The target was a bacterial DUF600 family protein, or possibly one domain of it, with this sequence: MTSPKDEIVFQIGNLIGQAANASVEHWDYAGFMFDTASKGGSSYLYTDGIRGSLETGNIRRELRQSFLRLRDLTQIAGDDPWIRCLAMIRFEDRALRMLFEFDDKSRWEIGPTNARDAYRIIVGDAFPEDFQ

The starting binder was this nanobody, numbered sequentially along its chain: QVQLVESGGGLVQAGGSLRLSCAASGSISSRFIMGWYRQAPGKQRELVAAITSLGITLYADSVKGRFTLSRDNAKNTVYLQMNSLKPEDTAVYYCNVGFNNEYWGQGTQVTVSS

A model of the two together, with the target as the first chain:
């Protein structure tokens, strides 16, 4: 049998991969950072370290519902649930990585002061082996 | 309309291998999830393996490490390589497009003898 958690992770990867392939012909990394406070988040697409646009409009509702379902399935009784989740796909080997943040509301927050580091912050967290 | 043509089933001794294929014809988006389900007599149909258009895979725990699912998007075809077959793998195997929805093949029998 497959677990419901594994099926939801598979579907998140399916949605992100579809969006990445629809956005550009070639990409190295694609992903989404889901924030529970806003029930939304930020999308990421990288080719040769350069950020492109990941078009998520037509999958946004399903993506949000999938992340919320994953949160329910990963909730451990008596513990606080995660507050941010980073899902990233590496095209080279189709690896899908899920990272969970439980405390730091600013983890993976990208703005004017750190925008030039976004590739290292986002992709470096998901695939640290590619940065050494 | 989409038609699914399955092949590769049969009778094999335990420890042996089989390769199933499923070709989808007609108007099918390459975005659909393709995969294999199986149903043994008296049991519910279960997912064996699924693959996204990108090539991300999901396997049932009972087949991990033994079965490999691959996809040729140009031919709209998926292949299930089944190695180290066990008698409990005996079932009718159904090709599916749409992740337990949309389109189903008619099934191909796999029988693994001890």
């Amino acid at each position: 049998m497959t677990s419901p958690k594994d099926e939801i992770v598979f579907q998140i990867g399916n949605l992100i991969g579809q969006a990445a392939n629809a956005s550009v012909e070639h990409w190295d990394y694609a992903g989404f950072m889901f924030d529970t406070a806003s029930k939304g988040g930020s999308s990421y697409l990288y080719t040769d370290g350069i950020r492109g646009s990941l078009e998520t409009g037509n999958i946004r509702r399903e993506l949000r519902q999938s992340f919320l379902r994953l949160r329910d399935l990963t909730q451990i009784a008596g513990d606080d649930p995660w507050i941010r989740c980073l899902a990233m796909i590496r095209f080279e080997d189709r690896a899908l990585r899920m990272l969970f943040e439980f405390d730091d509301k600013s983890r993976w927050e990208i703005g004017p002061t750190n925008a030039r580091d976004a590739y290292r912050i986002i992709v470096g967290d998901a695939f640290p082996e590619d940065f050494q | 309309q989409v038609q699914l043509v399955e092949s590769g089933g049969g009778l094999v001794q335990a420890g042996g291998s089989l390769r199933l294929s499923c070709a989808a014809s007609g108007s099918i988006s390459s975005r659909f999830i393709m995969g294999w389900y199986r149903q043994a007599p008296g049991k519910q149909r279960e997912l064996v393996a699924a693959i996204t258009s990108l090539g991300i895979t999901l396997y049932a725990d009972s087949v991990k490490g033994r079965f490999t699912l691959s996809r040729d998007n140009a031919k709209n075809t998926v292949y299930l390589q089944m190695n180290s077959l066990k008698p409990e793998d005996t079932a009718v195997y159904y090709c599916n497009v749409g992740f337990n929805n949309e389109y189903w093949g008619q099934g191909t029998q796999v029988t693994v003898s001890s």

All the structures and outcomes that follow came from computation, and however plausible they may be, none was verified by experiment.

The first trial paired Arg31→Asn in the binder's CDR1 with Leu58→Asn in CDR2, and predicted binding was far weaker than for the starting design. Arg31 had lain against the target's Gln18, hydrogen bonding to it through the backbone, while Leu58 had nestled among the target's Thr2, Asp6, Glu7 and Phe10. The variant could not be placed reliably. A polar amide seemed a poor substitute for leucine beside an aromatic ring, but this trial could not separate the two mutations.

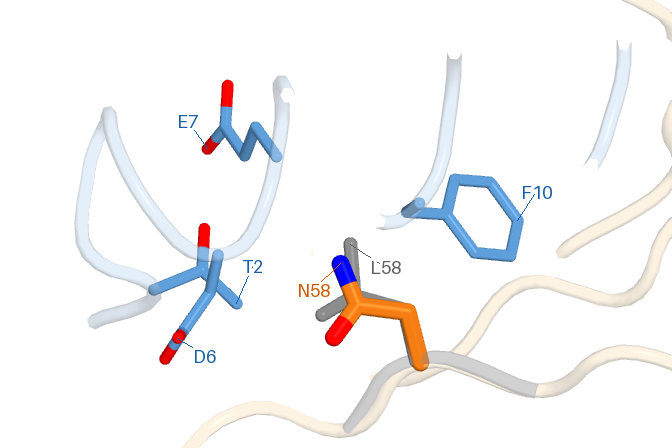
Leu58→Asn, with the variant laid onto the earlier pose, the old side chain in gray, the new one in orange, and target Thr2, Asp6, Glu7 and Phe10 in blue. Only one of the repeated predictions is pictured each time, with dashes for its possible hydrogen bonds; a bond that most other predictions lack is treated as absent in the text.

Trial 2 made Leu58→Ile alone, and it underperformed badly in silico. Again no dependable binding mode emerged. Isoleucine is as large and as greasy as leucine but branches closer to the backbone, so I inferred that the spot beside the target's Phe10 needed leucine's particular shape.

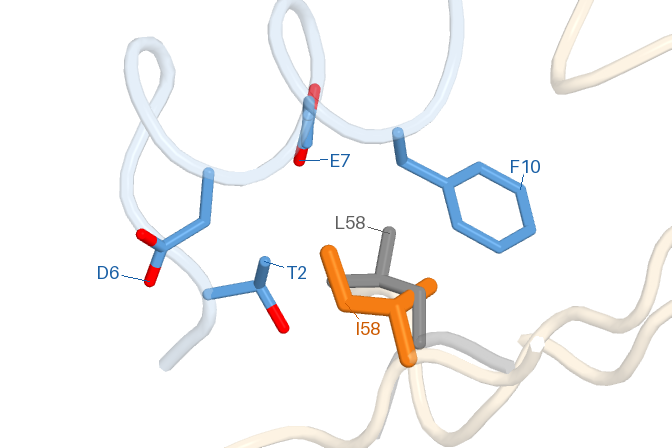
Leu58→Ile beside target Thr2, Asp6, Glu7 and Phe10.

Next came Ile56→Thr in CDR2 with Phe99→Trp in CDR3, a pair predicted to impair binding severely. Ile56 had touched the target's Phe10, Gly13, Ile89 and Arg94, and Phe99 had also leaned on Phe10. The variant's placement was uncertain. Threonine brought a hydroxyl into largely nonpolar surroundings and tryptophan added bulk, and either could have been responsible.

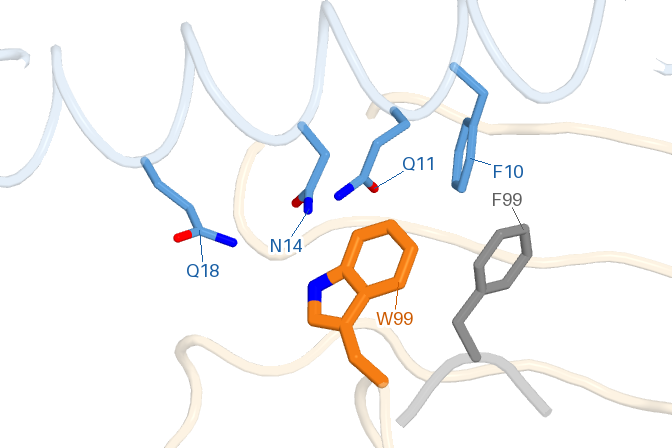
Phe99→Trp, with the variant laid onto the earlier pose, near target Phe10, Gln11, Asn14 and Gln18.

With Ile33→Tyr in CDR1 and Thr57→Ile in CDR2, trial 4 made the modelled interaction much weaker. Ile33 had rested on the target's Phe10 and Asn14, whereas Thr57 had only grazed Phe10. No trustworthy complex was found. Crowding by the large tyrosine ring was a reasonable suspicion, though an unproven one.

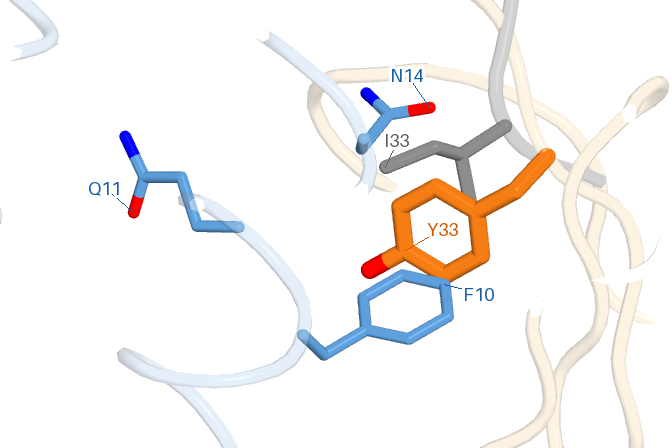
Ile33→Tyr with target Phe10, Gln11 and Asn14.

In trial 5, Phe99→Tyr underperformed the starting design in silico. The binder's ring gave up its contact with the target's Phe10 and formed a hydrogen bond to the target's Glu62 instead. Apparently that polar bond did not repay the loss of aromatic packing.

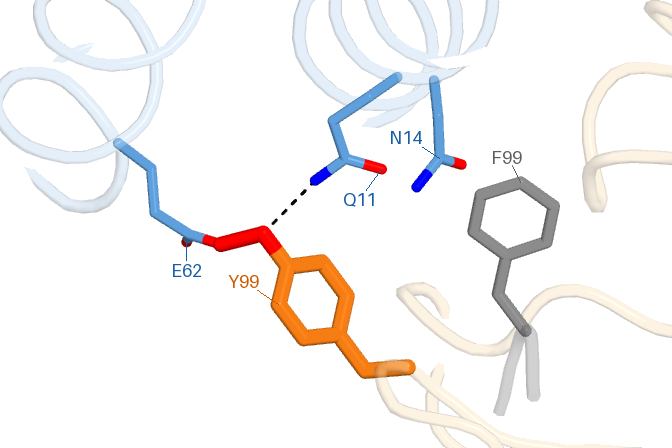
Phe99→Tyr, with the old binder laid onto the new pose, near target Gln11, Asn14 and Glu62.

Trial 6 introduced Asn100→Lys in CDR3, and predicted binding became much stronger. The asparagine had made no lasting contact with the target, but the lysine formed a salt bridge with Glu7, on an acidic stretch of target helix. A long, positive side chain seemed to have put an idle position to work. This variant became the current lead.

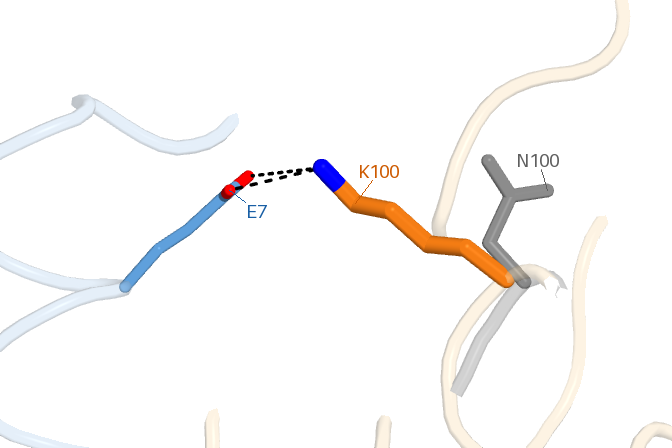
Asn100→Lys and target Glu7.

On that background, Ile33→Leu was predicted to impair binding greatly. Isoleucine had been touching the target's Phe10 and Asn14, and with leucine the binder had no well-defined place on the target. Merely moving a branch point had been costly, which suggested a snug site.

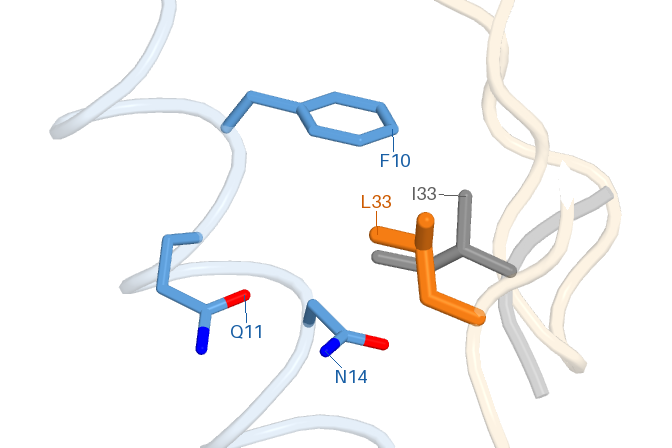
Ile33→Leu near target Phe10, Gln11 and Asn14.

Trial 8 tested Phe99→His, and the modelled interaction got weaker. In the current lead, Phe99 lay against the target's Phe10 and Gln11, while histidine held on to nothing consistently. A salt bridge appeared between the binder's Lys64 and the target's Asp6, but did not compensate. As with tyrosine, a more polar ring seemed a poorer partner for Phe10.

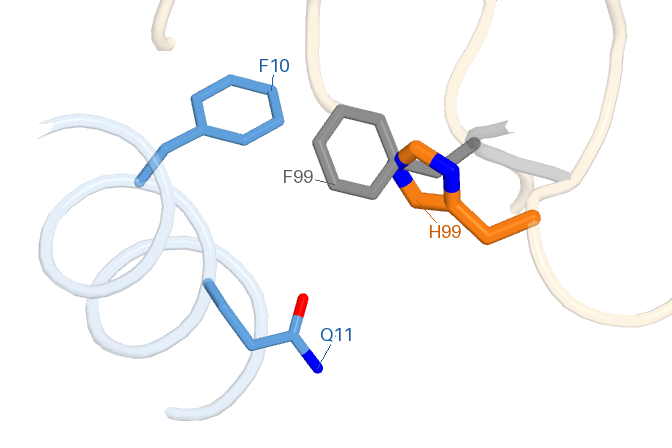
Phe99→His beside target Phe10 and Gln11.

In trial 9, the CDR2 mutation Leu54→Phe outperformed the current lead in silico. Leucine had contacted the target's Trp27, Ile89, Phe91 and Arg94. Phenylalanine lay instead along the target helix at Asn14, Gly17 and Gln18, keeping the backbone hydrogen bond to Arg94, and the binder's Ser53 gained a hydrogen bond to Gln18. Glycine leaves an open patch on a helix, which a flat ring may have covered well. Phe54 joined Lys100 in the current lead.

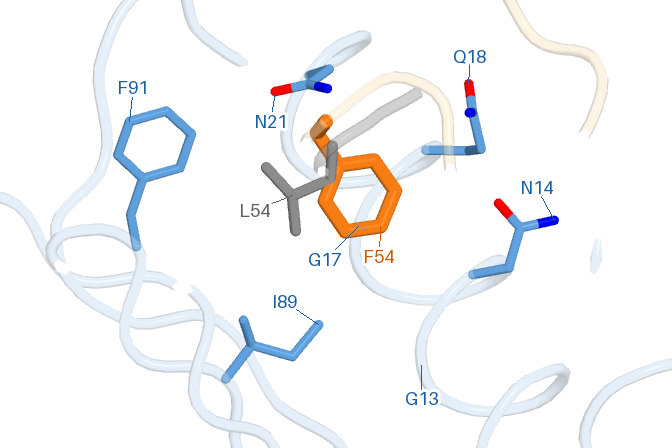
Leu54→Phe among target Gly13, Asn14, Gly17, Gln18, Asn21, Ile89 and Phe91.

Trial 10 brought Ile33→Leu into this new setting, and predicted binding was far weaker. This time leucine could be seen touching the target's Phe10 and Asn14, just as isoleucine had. However, the binder's Ser53 and Phe54 both lost hold of Gln18, with Phe54 picking up the target's Ile89. Leucine may have nudged CDR2 aside, though these shifts hardly explained so large a loss.

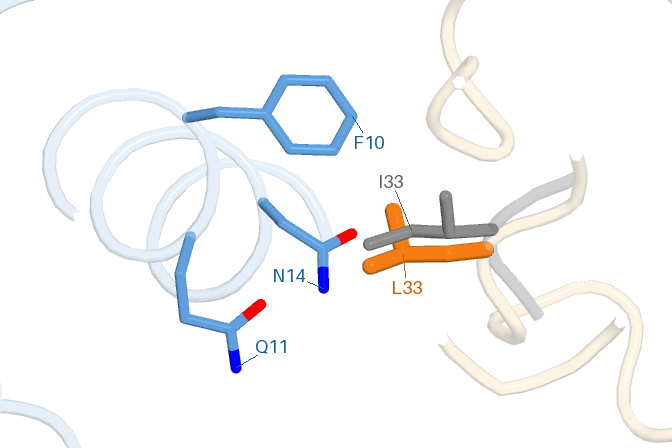
Ile33→Leu with target Phe10, Gln11 and Asn14.

Trial 11 combined Arg31→Asn with Ile33→Val, and the pair performed about as well as the current lead in silico. Asn31 preserved arginine's contact and backbone hydrogen bond with the target's Gln18. Valine kept Phe10 but no longer reached Asn14. The binder's Ser53 and Phe54 let go of Gln18, and its Phe99 of Gln11, so those contacts looked dispensable here. Valine shares isoleucine's branching near the backbone, perhaps explaining why it was tolerated where leucine was not. Neither mutation was kept.

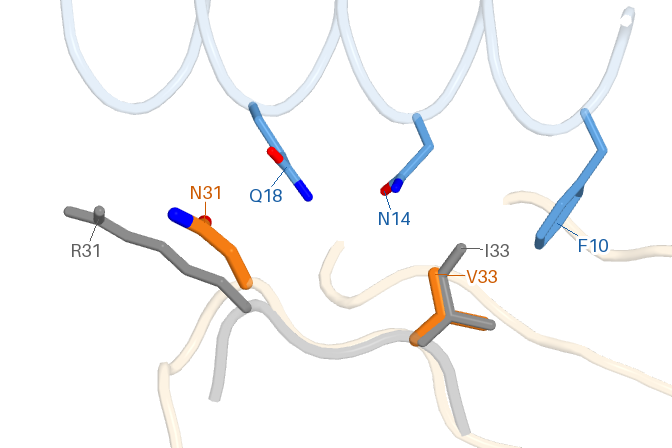
Arg31→Asn and Ile33→Val with target Phe10, Asn14 and Gln18.

Phe32→Asp, in CDR1, made up trial 12 and was predicted to impair binding. Neither residue touched the target with any regularity, so the contacts offered no explanation. An effect on the shape of the binder's own loop was one possibility.

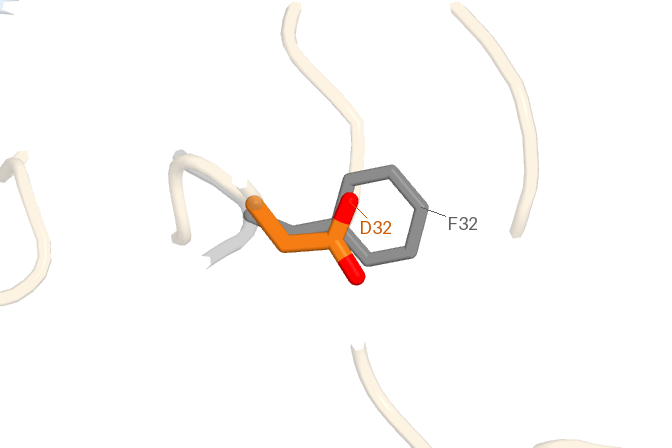
Phe32→Asp, with no target residue near enough to be drawn.

In trial 13, Ile33→Val came with Ile56→Leu, and the modelled interaction got stronger. Valine again touched only the target's Phe10. At position 56, leucine kept Phe10 and traded Ile89 and Arg94 for Gly13 and Leu96, spanning a target helix and strand. The binder's Phe54 gained Ile89 and lost Gln18, and its Phe99 lost Gln11. A better nonpolar fit at 56 was an appealing explanation, but neither mutation was tested alone. Both were carried into the current lead.

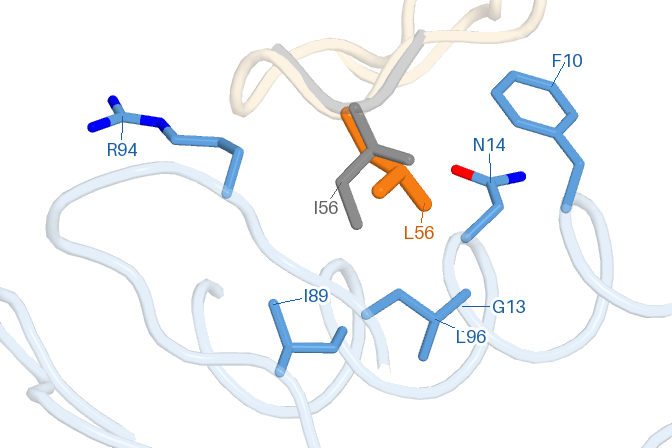
Ile56→Leu among target Phe10, Gly13, Asn14, Ile89, Arg94 and Leu96.

Trial 14 isolated Arg31→Asn, which left predicted binding essentially unchanged. Asparagine touched the target's Gln18 as arginine had and added a backbone hydrogen bond to it, while the binder's Ser53 lost its own bond to that residue. Arginine's charge and length thus seemed to matter little. The current lead retained Arg31.

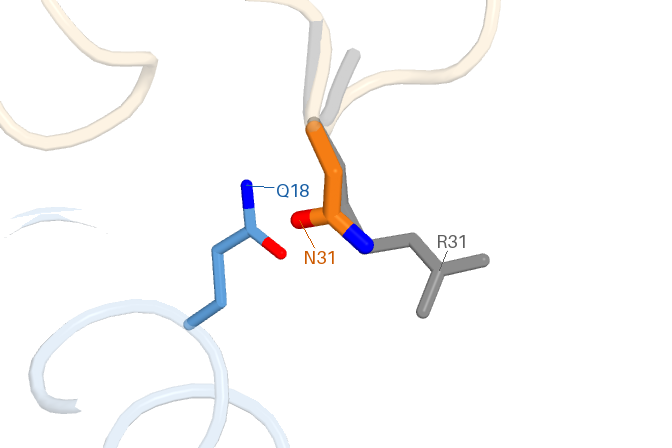
Arg31→Asn beside target Gln18.

With Phe99→Trp in trial 15, the modelled interaction held about level. Tryptophan lay on the target's Glu7 and Phe10 just as phenylalanine did, and the binder's Asp61 gained a backbone hydrogen bond with the target's Met1. A large, mostly nonpolar ring was evidently acceptable. In hindsight, that cast suspicion on Ile56→Thr in trial 3, although the background had changed since then. Phe99 stayed.

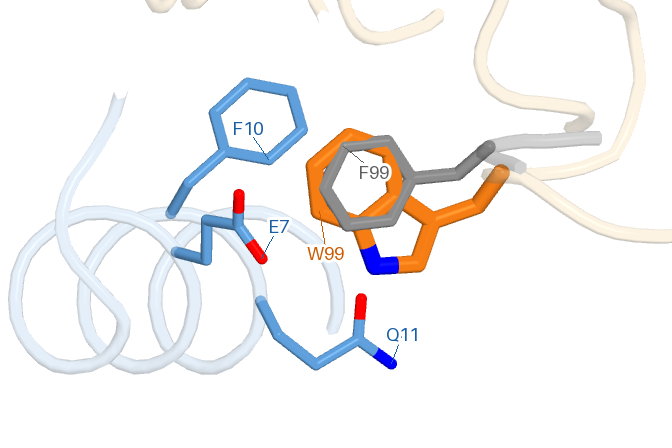
Phe99→Trp with target Glu7, Phe10 and Gln11.

Trial 16 put Arg31→Asn together with Phe32→Asp, and the variant roughly matched the current lead in silico. Asn31 again touched the target's Gln18 and bonded to it through the backbone, the Ser53 bond disappeared, and Asp32 remained off the target. The backbone bond between binder Asp61 and target Met1 also appeared. The contacts did not reveal why the earlier cost of Asp32 had gone; either its new neighbor or the newer background could have mattered. The pair was not adopted.

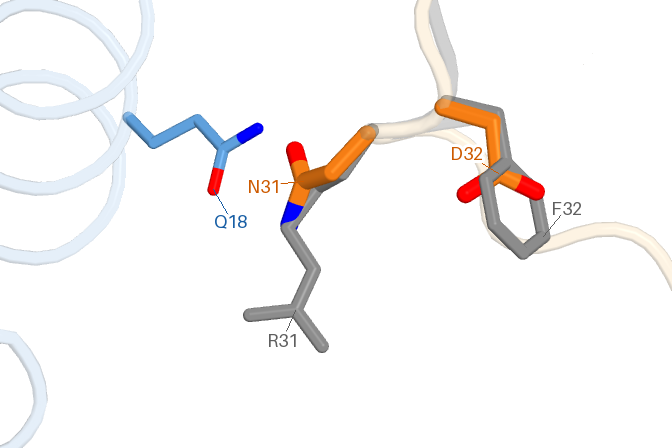
Arg31→Asn and Phe32→Asp, shown with target Gln18.

Trial 17 joined Val33→Thr to Gly55→Tyr in CDR2, and predicted binding was much weaker. Threonine still touched the target's Phe10, and tyrosine pressed against the target's Arg94, which glycine had only brushed. The contacts alone did not account for the drop. A hydroxyl beside Phe10 could have been unfavorable, or the loop might have needed glycine's flexibility, and the trial could not distinguish these.

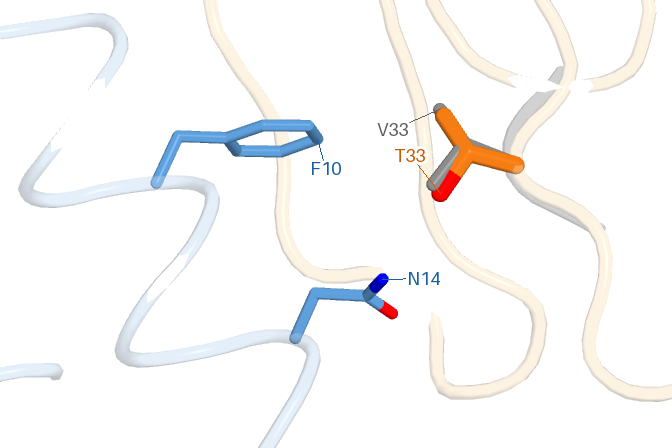
Val33→Thr near target Phe10 and Asn14.

The best design overall was therefore the one from trial 13, carrying Ile33→Val, Leu54→Phe, Ile56→Leu and Asn100→Lys. It far outperformed the starting nanobody in silico, and its interface was modelled with confidence.

Its sequence was: QVQLVESGGGLVQAGGSLRLSCAASGSISSRFVMGWYRQAPGKQRELVAAITSFGLTLYADSVKGRFTLSRDNAKNTVYLQMNSLKPEDTAVYYCNVGFKNEYWGQGTQVTVSS

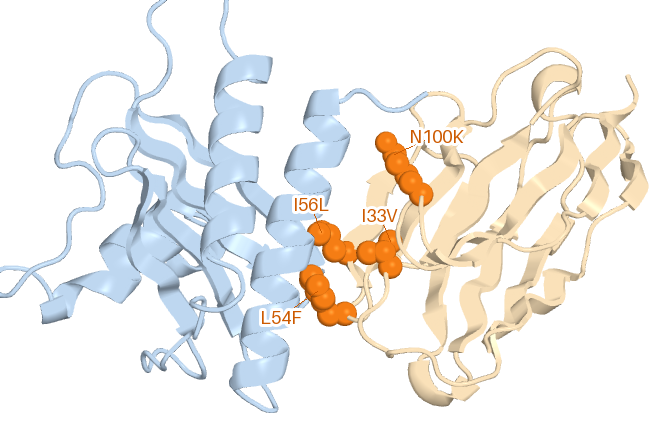
The whole final complex, with the target in pale blue, the binder in pale orange and the side chains that differ from the start as orange spheres.

So what did this target want from a binder? Above all, the predictions favored a closely fitted, mostly nonpolar collar around the target's Phe10, supplied by the binder's Val33, Ala50, Thr52, Leu56, Leu58 and Phe99. Shape counted as well as greasiness. The favored residues were valine or isoleucine at 33, leucine at 58, and phenylalanine or tryptophan at 99. Leucine at 56, reaching the target's Gly13 and Leu96, was favored in combination with Val33.

Around that core, the predictions favored lysine at binder position 100 to pair with the target's Glu7, which gave the largest single gain. They also favored phenylalanine at 54, lying over the target's Asn14 and Gly17 with its backbone bonded to Arg94. Position 31, beside the target's Gln18, accepted arginine or asparagine about equally.

The predictions argued against leucine at binder position 33, isoleucine at 58, and tyrosine or histidine at 99, and aspartate at 32 was neutral at best. Asparagine at 58, threonine at 33 or 56, tyrosine at 33 or 55, and isoleucine at 57 appeared only in pairs that fared poorly, so they remained suspects. Throughout, an extra hydrogen bond or salt bridge was not predicted to make up for losing a good contact with the target's Phe10.